# Shaping a minibinder against IF-3

A methionine, with its flexible, sulfur-bearing side chain, lies on a helical stretch of the site examined here. The target is bacterial translation initiation factor IF-3, and the binder is a helical protein of 92 residues. All structures are computed, so every effect on binding is a prediction rather than a measurement.

Target: MRPMGNQQTRNPAQDGPRINDRIKATEVRLISDTGEQVGVLPIREALMRAEELGLDLVEVSPDAKPPVCRLIDYGKFKYQQSKKAQEAKKKQVVIEVKEINLTPNTDKHDIETKQNHIKRWIAEKARVRVGVKFRGREMSHIDLGYKALQELMTGLEEIVVQESTPRMEGRRLVVTLLPKSEKV

Starting binder: SEEEDDVISRAFKVAPALALAQMRLEQRRAEEGPSGLIDGMLAEIASLKEQLAAAVVALEDEEDPAGKQRIIAYIRRLRAYIRERLRYMRSQ

Computed backbone of the complex, before any changes:
Amino acid sequence: MRPMGNQQTRNPAQDGPRINDRIKATEVRLISDTGEQVGVLPIREALMRAEELGLDLVEVSPDAKPPVCRLIDYGKFKYQQSKKAQEAKKKQVVIEVKEINLTPNTDKHDIETKQNHIKRWIAEKARVRVGVKFRGREMSHIDLGYKALQELMTGLEEIVVQESTPRMEGRRLVVTLLPKSEKV
Amino acid sequence: SEEEDDVISRAFKVAPALALAQMRLEQRRAEEGPSGLIDGMLAEIASLKEQLAAAVVALEDEEDPAGKQRIIAYIRRLRAYIRERLRYMRSQ
Repeated sequence: MRPMGNQQTRNPAQDGPRINDRIKATEVRLISDTGEQVGVLPIREALMRAEELGLDLVEVSPDAKPPVCRLIDYGKFKYQQSKKAQEAKKKQVVIEVKEINLTPNTDKHDIETKQNHIKRWIAEKARVRVGVKFRGREMSHIDLGYKALQELMTGLEEIVVQESTPRMEGRRLVVTLLPKSEKV
Repeated sequence: SEEEDDVISRAFKVAPALALAQMRLEQRRAEEGPSGLIDGMLAEIASLKEQLAAAVVALEDEEDPAGKQRIIAYIRRLRAYIRERLRYMRSQ
């Protein structure tokens, strides 16, 4: 019986399973600490077995008839379950593509600002699509666009690799930057 | 228009080839010393770059559809000529 106003919930996904004295059933199907099915026992006897082994009685299938319970160290189980979920999230890789735009005449300060953005995004394992946009008049000075890209790349060589050589796409000179394969 | 955007896009694809040709000829001049042939080809590249850029600007500024078609046709011919000239310059 809880003494506070906080509602005791029956949703195992949110509050975790019932354990020990929180189990309401009068009989349970017991699974031992080794995974062996012991059988159907009165709750009092199941609790005694848990106490004798220094383990928790955990109601793992509350909807079963009778409910299924296991003898486990619940603190250790929760830690391992949380660790497995954390490791599964690490294996989920979402590749983001960020965009940076320059002109052939982008000044040094703006280039430095864009370099800092690239460093942050590359550290987050994003890809960076860089485009130099030309006006019609600037077509005679395509070399300035390549120079702007080269200046942007200064100081980034150790953390990025170009996916391919820069290419013209419409009025833009475009290249995609990838995180360099790190040793990690 | 889609045709206008396509011809401009194709013009921009030729511009890197002109820049590369210029860079290679400048490197040859630095290594081999002055050459009337190399200087002539560099002047031609500069002129072709200007002609291509001017044609694209003229296309963007033109409001008359018949005028746009004439400029589009000119840009297509200029691109073809540039390809021929670049092939020649590579053979020298």

Each variant is built on, and compared with, the best design so far, called the template.

## 1. Positions 9, 16 and 20

What happens when binder helix 1 changes serine 9 to aspartate, proline 16 to phenylalanine and leucine 20 to methionine? The starting binder has no reliable placement from which to read contacts.

The combination is predicted to be strongly beneficial and becomes the template. Phe16 nestles among target Ile142, Tyr146, Met168 and Leu173, while Met20 meets target Tyr146 and Asp9 meets target Gly170. Replacing proline may both steady the helix and fill a hydrophobic patch, but no substitution is tested alone.

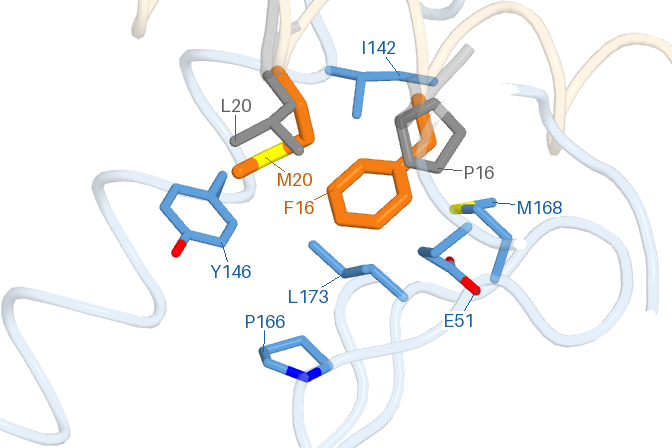
Proline 16 to phenylalanine and leucine 20 to methionine, with old side chains gray, new ones orange, and target residues, including Tyr146 and Met168, blue. These views use one predicted model apiece and draw its polar contacts as dashes; the text follows the consensus of the predictions, so the two can differ.

## 2. Position 11

How does alanine 11 to tryptophan fare? The alanine rests against target Met139.

This substitution is predicted to be strongly deleterious. Trp11 reaches target Arg137 as well as Met139, but other contacts rearrange, and binder Phe12 loses target Met139. The bulky ring probably disturbs its neighbors' fit.

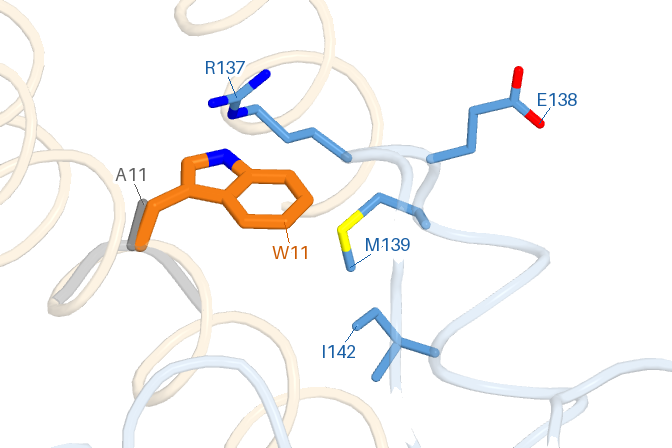
Alanine 11 to tryptophan, with target Arg137 and Met139.

## 3. Position 90

What follows from arginine 90 to glutamine in helix 3? The arginine forms a salt bridge with target Glu52.

The predicted effect is neutral, so the template stays. Gln90 touches and hydrogen-bonds to the same glutamate, suggesting that the charge pair is dispensable.

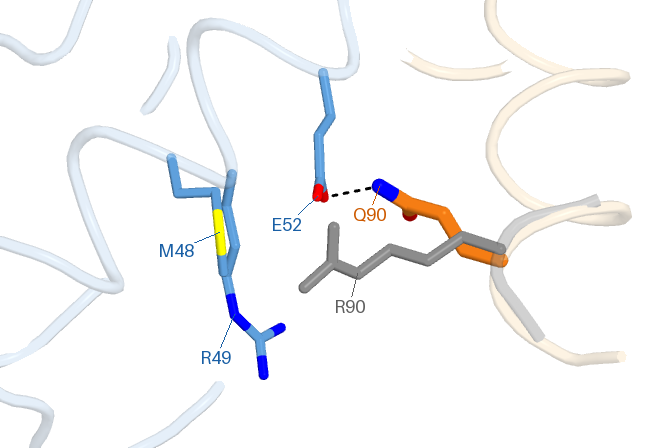
Arginine 90 to glutamine, with target Met48, Arg49 and Glu52.

## 4. Positions 16, 53 and 86

What about phenylalanine 16 to isoleucine, alanine 53 to glycine and leucine 86 to valine? Phe16 occupies the hydrophobic patch. Ala53, in helix 2, grazes target Gly136, Met139 and Ser140, and Leu86, in helix 3, grazes target Glu52 and Leu53.

Together they are predicted to be strongly deleterious, leaving no dependable pose. Losing the ring and adding a helix-loosening glycine could both contribute.

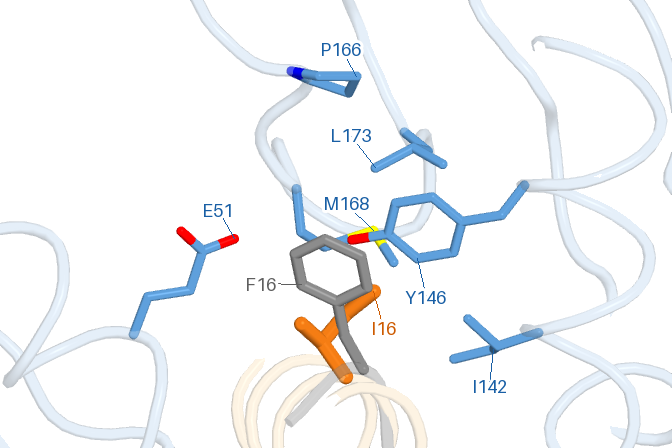
Phenylalanine 16 to isoleucine, with target Ile142, Tyr146, Met168 and Leu173.

## 5. Positions 24 and 49

What do arginine 24 to glutamine and lysine 49 to arginine do? Arg24, in helix 1, has no lasting target contact. Lys49, in helix 2, touches target Ser140, hydrogen-bonds to its backbone and forms a salt bridge with target Asp143.

The pair is predicted to be beneficial, and both carry forward. Binder Arg49 keeps only the salt bridge. Nearby, Phe12 gains target Gly136 and Ile142, and Ala53 gains target Met139, while Ala11 loosens from that methionine and Phe16 and Ala19 from that isoleucine. This resettling may explain the gain, though neither substitution can be singled out.

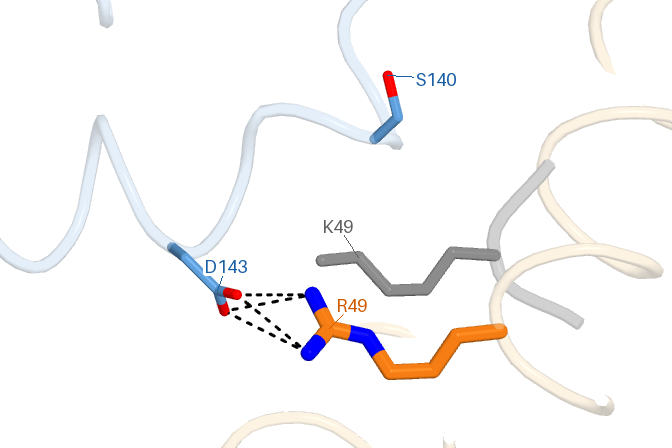
Lysine 49 to arginine, with target Ser140 and Asp143.

## 6. Positions 56 and 60

How does helix 2 respond to valine 56 to threonine and glutamate 60 to leucine? Val56 lies against target Gly136 and Met139. Glu60 touches target Gly136 and hydrogen-bonds to the backbone there and at Arg137.

The prediction is strongly deleterious, and the binder cannot be placed reliably. Threonine brings a hydroxyl into a nonpolar contact, and leucine's side chain cannot hydrogen-bond, so either might be responsible.

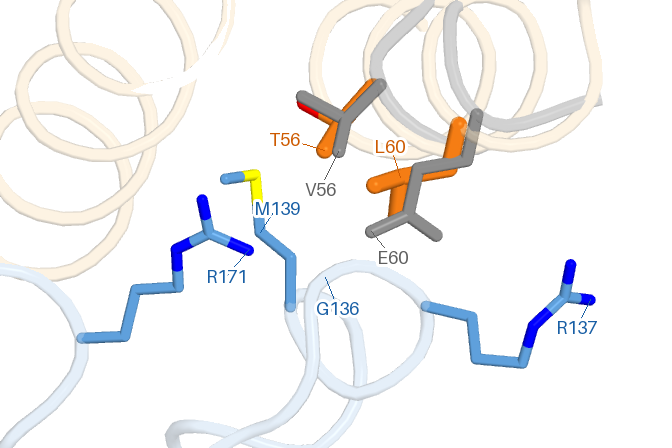
Valine 56 to threonine and glutamate 60 to leucine, with target Gly136, Arg137 and Met139.

## 7. Position 60

What does glutamate 60 to leucine do alone? The glutamate again starts out hydrogen-bonded to the target backbone at Gly136 and Arg137.

By itself, it is predicted to be strongly deleterious, and no reliable pose emerges. A carboxylate probably suits this exposed backbone better than a hydrocarbon does. The separate effect of Thr56 remains unknown.

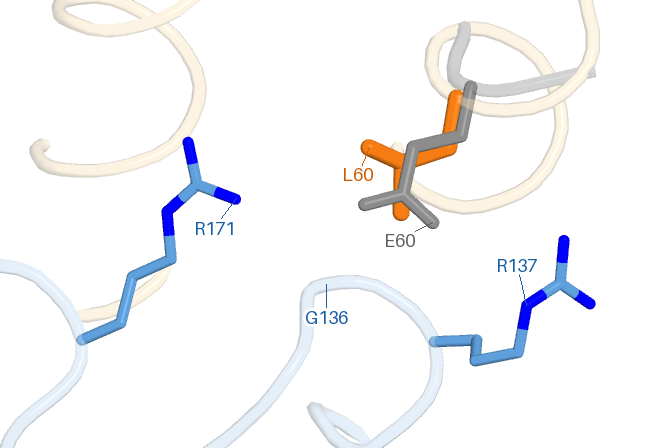
Glutamate 60 to leucine, with target Gly136, Arg137 and Arg171.

## 8. Positions 11 and 12

What comes of alanine 11 to aspartate with phenylalanine 12 to tyrosine? Ala11 now only brushes target Met139, whereas Phe12 sits among target Phe134, Arg135, Gly136, Met139, Ile142, Met168 and Arg171.

This variant is predicted to be strongly deleterious and finds no convincing placement. Burying a hydroxyl, or setting a charge beside the methionine, may be costly.

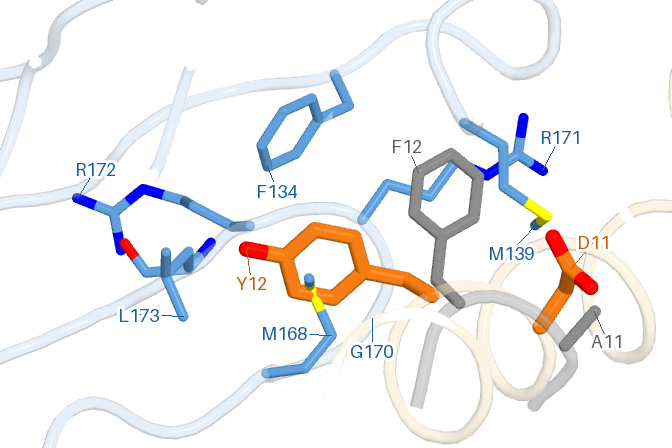
Alanine 11 to aspartate and phenylalanine 12 to tyrosine, with target Phe134, Met139 and Met168.

## 9. Position 19

How does alanine 19 to leucine fare? This helix 1 alanine makes only glancing contact with target Ile142 and Asp143.

Leucine is predicted to be beneficial and joins the template. It presses against both residues and also reaches target Tyr146, probably filling space that alanine leaves open.

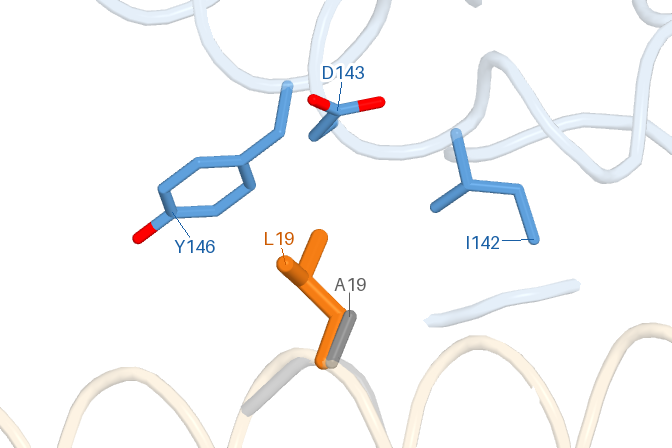
Alanine 19 to leucine, with target Ile142, Asp143 and Tyr146.

## 10. Positions 9, 12 and 19

What if the binder changes aspartate 9 to asparagine, phenylalanine 12 to asparagine and leucine 19 to tyrosine? Asp9 touches target Gly170 and forms a salt bridge with target Arg171. Phe12 fills the pocket by target Phe134, and Leu19 covers target Ile142, Asp143 and Tyr146.

A strongly deleterious effect is predicted. The binder adopts another pose, with Tyr19 against target Phe77 and Gln80, Asn12 skimming that phenylalanine, and Asn9 lacking a steady partner. Removing several contacts at once probably undermines the original fit.

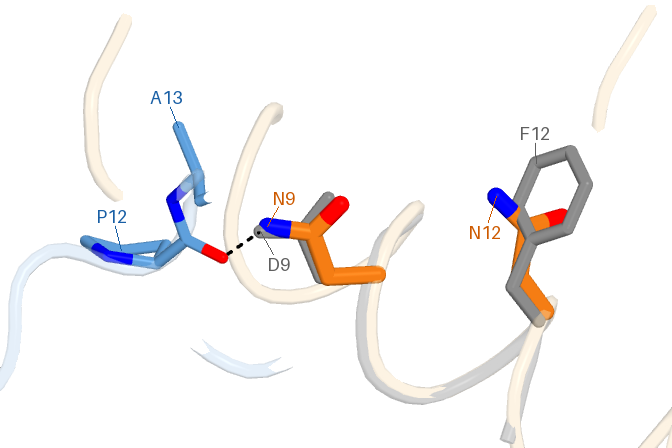
Aspartate 9 to asparagine and phenylalanine 12 to asparagine, with target Pro12 and Ala13.

## 11. Positions 9 and 12

What results from aspartate 9 to glutamate and phenylalanine 12 to glutamine? Asp9 pairs with target Arg171, next to the pocket holding Phe12.

These substitutions are predicted to be strongly deleterious, with no trustworthy pose. Since glutamate preserves the charge, the lost ring is the likelier cause, although the longer acid may also matter.

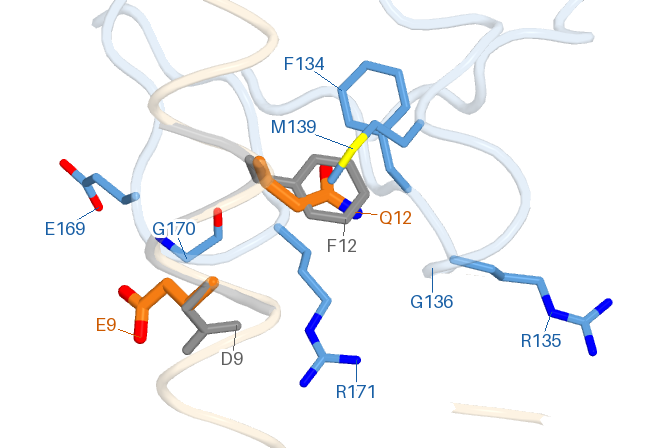
Aspartate 9 to glutamate and phenylalanine 12 to glutamine, with target Phe134, Met139 and Arg171.

## 12. Positions 5 and 60

How do aspartate 5 to lysine and glutamate 60 to leucine act together? Asp5, in helix 1, forms a salt bridge with target Arg171. In this template, Glu60 simply rests on target Gly136.

The predicted result is strongly deleterious. The binder relocates, pairing Lys5 with target Glu36 and setting Leu60 against target Arg29, Ile31 and Gln37. Lysine may repel target Arg171, but Leu60 alone could account for the loss, as variant 7 suggests.

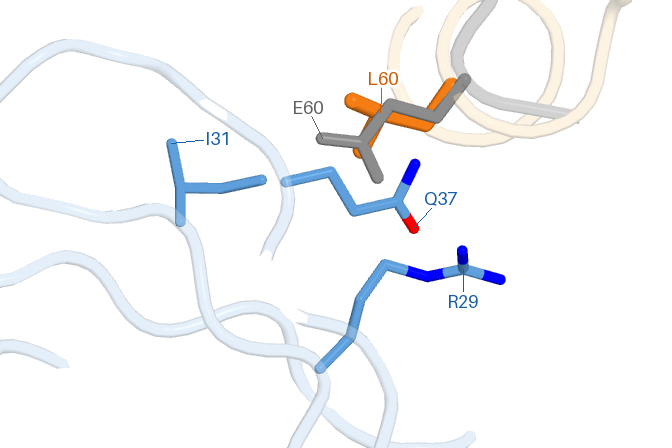
Glutamate 60 to leucine, with target Arg29, Ile31 and Gln37.

## 13. Positions 11, 13 and 52

What about alanine 11 to isoleucine, lysine 13 to arginine and leucine 52 to phenylalanine? Target Met139 is touched lightly by Ala11 and more fully by Leu52 in helix 2, while Lys13 skims target Met168.

The set is predicted to be strongly deleterious. Each new side chain contacts its predecessor's partner, but the pose shifts, and Phe12 and Ala53 both lose target Met139. Crowding around the methionine is a plausible cause.

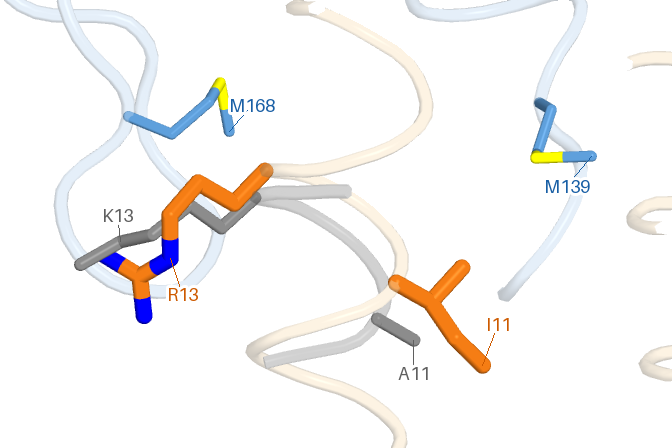
Alanine 11 to isoleucine and lysine 13 to arginine, with target Met139 and Met168.

## 14. Position 53

What is the effect of alanine 53 to valine? The alanine sits against target Met139 and Ser140.

Valine is predicted to be deleterious. It keeps both partners, but despite new contacts elsewhere, binder Arg49 loses its salt bridge to target Asp143 and Met20 leaves target Tyr146. The branched side chain may nudge the helices out of position.

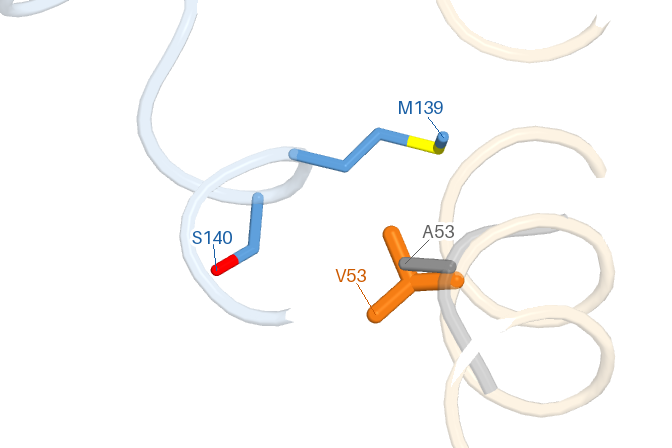
Alanine 53 to valine, with target Met139 and Ser140.

## 15. Position 13

What happens with lysine 13 to leucine? The lysine only just reaches target Met168.

The substitution is predicted to be neutral and is not kept. Leu13 makes fuller contact with that methionine, but extra packing here apparently adds little.

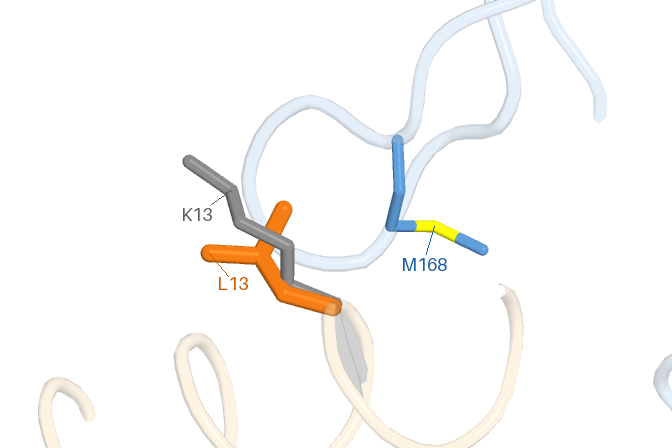
Lysine 13 to leucine, with target Met168.

## 16. Positions 9, 16 and 19

What follows from aspartate 9 to serine, phenylalanine 16 to alanine and leucine 19 to alanine? Asp9 contacts target Gly170 and Arg171, Phe16 meets target Tyr146, Pro166, Met168 and Leu173, and Leu19 spans target Ile142, Asp143 and Tyr146.

The trio is predicted to be strongly deleterious. Ser9 retains only target Gly170, Ala16 only target Met168, and Ala19 only target Ile142. Val56 and Glu60 also lose target Gly136. Thinner packing and the missing salt bridge probably share the cost.

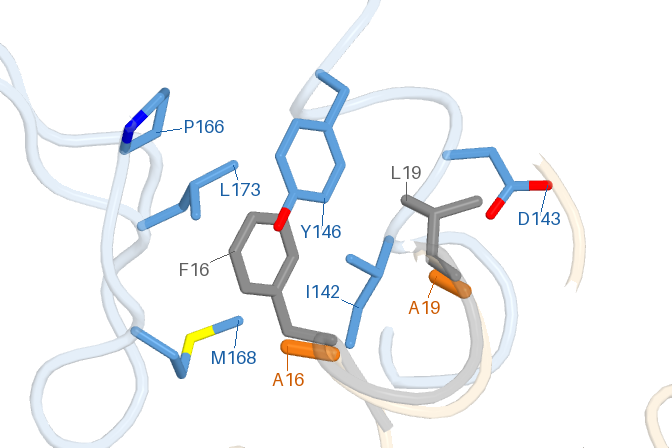
Phenylalanine 16 to alanine and leucine 19 to alanine, with target Ile142, Tyr146 and Met168.

## 17. Positions 16 and 52

How do phenylalanine 16 to isoleucine and leucine 52 to tyrosine fare? Phe16 touches target Tyr146, Pro166, Met168 and Leu173, and Leu52 leans on target Met139.

This pair is predicted to be deleterious. Ile16 meets target Ile142, Met168 and Leu173 but misses Tyr146 and Pro166. Tyr52 hardly reaches target Met139, and Phe12 loses target Ile142. Either replacement may match the surface less closely.

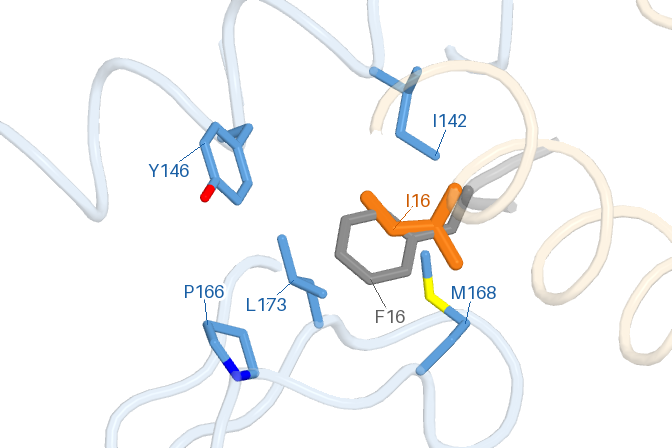
Phenylalanine 16 to isoleucine, with target Ile142, Tyr146, Pro166 and Met168.

## What this target wants

The best design overall is variant 9, which differs from the start by carrying Asp9, Phe16, Leu19, Met20, Gln24 and Arg49. It is predicted to bind far better than the starting binder, through a confidently modeled interface.

Final binder: SEEEDDVIDRAFKVAFALLMAQMQLEQRRAEEGPSGLIDGMLAEIASLREQLAAAVVALEDEEDPAGKQRIIAYIRRLRAYIRERLRYMRSQ

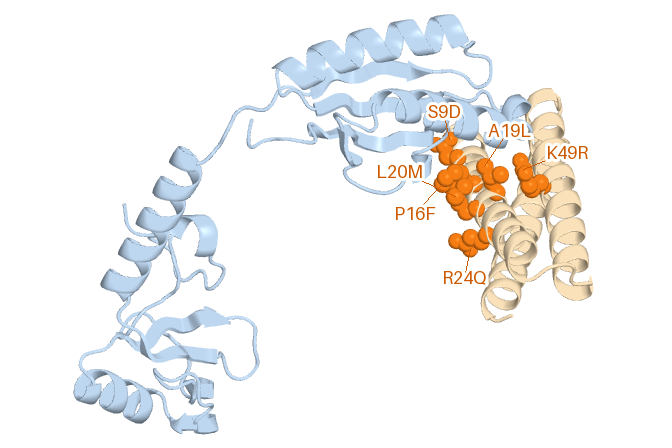
The final complex, with the target pale blue, the binder pale orange and side chains that differ from the start as orange spheres.

The predictions favor a hydrophobic face on binder helix 1. Phenylalanine at 12 fits among target Phe134, Met139 and Met168, phenylalanine at 16 covers the patch around target Tyr146 and Leu173, and leucine at 19 extends the packing, alongside Met20 and Met23. On helix 2, they favor a small alanine at 53, with Leu52 and Val56 against target Met139.

Around this core, the favored design places aspartates at 5 and 9 near target Arg171, arginine at 49 near target Asp143, and glutamate at 60 beside target Gly136. Single substitutions support the choices at 11, 19, 53 and 60, while the others rest on combined changes or modeled contacts.

The predictions argue against added bulk around target Met139, especially at binder positions 11 and 53, and against polar replacements at 12, smaller side chains at 16 and leucine at 60.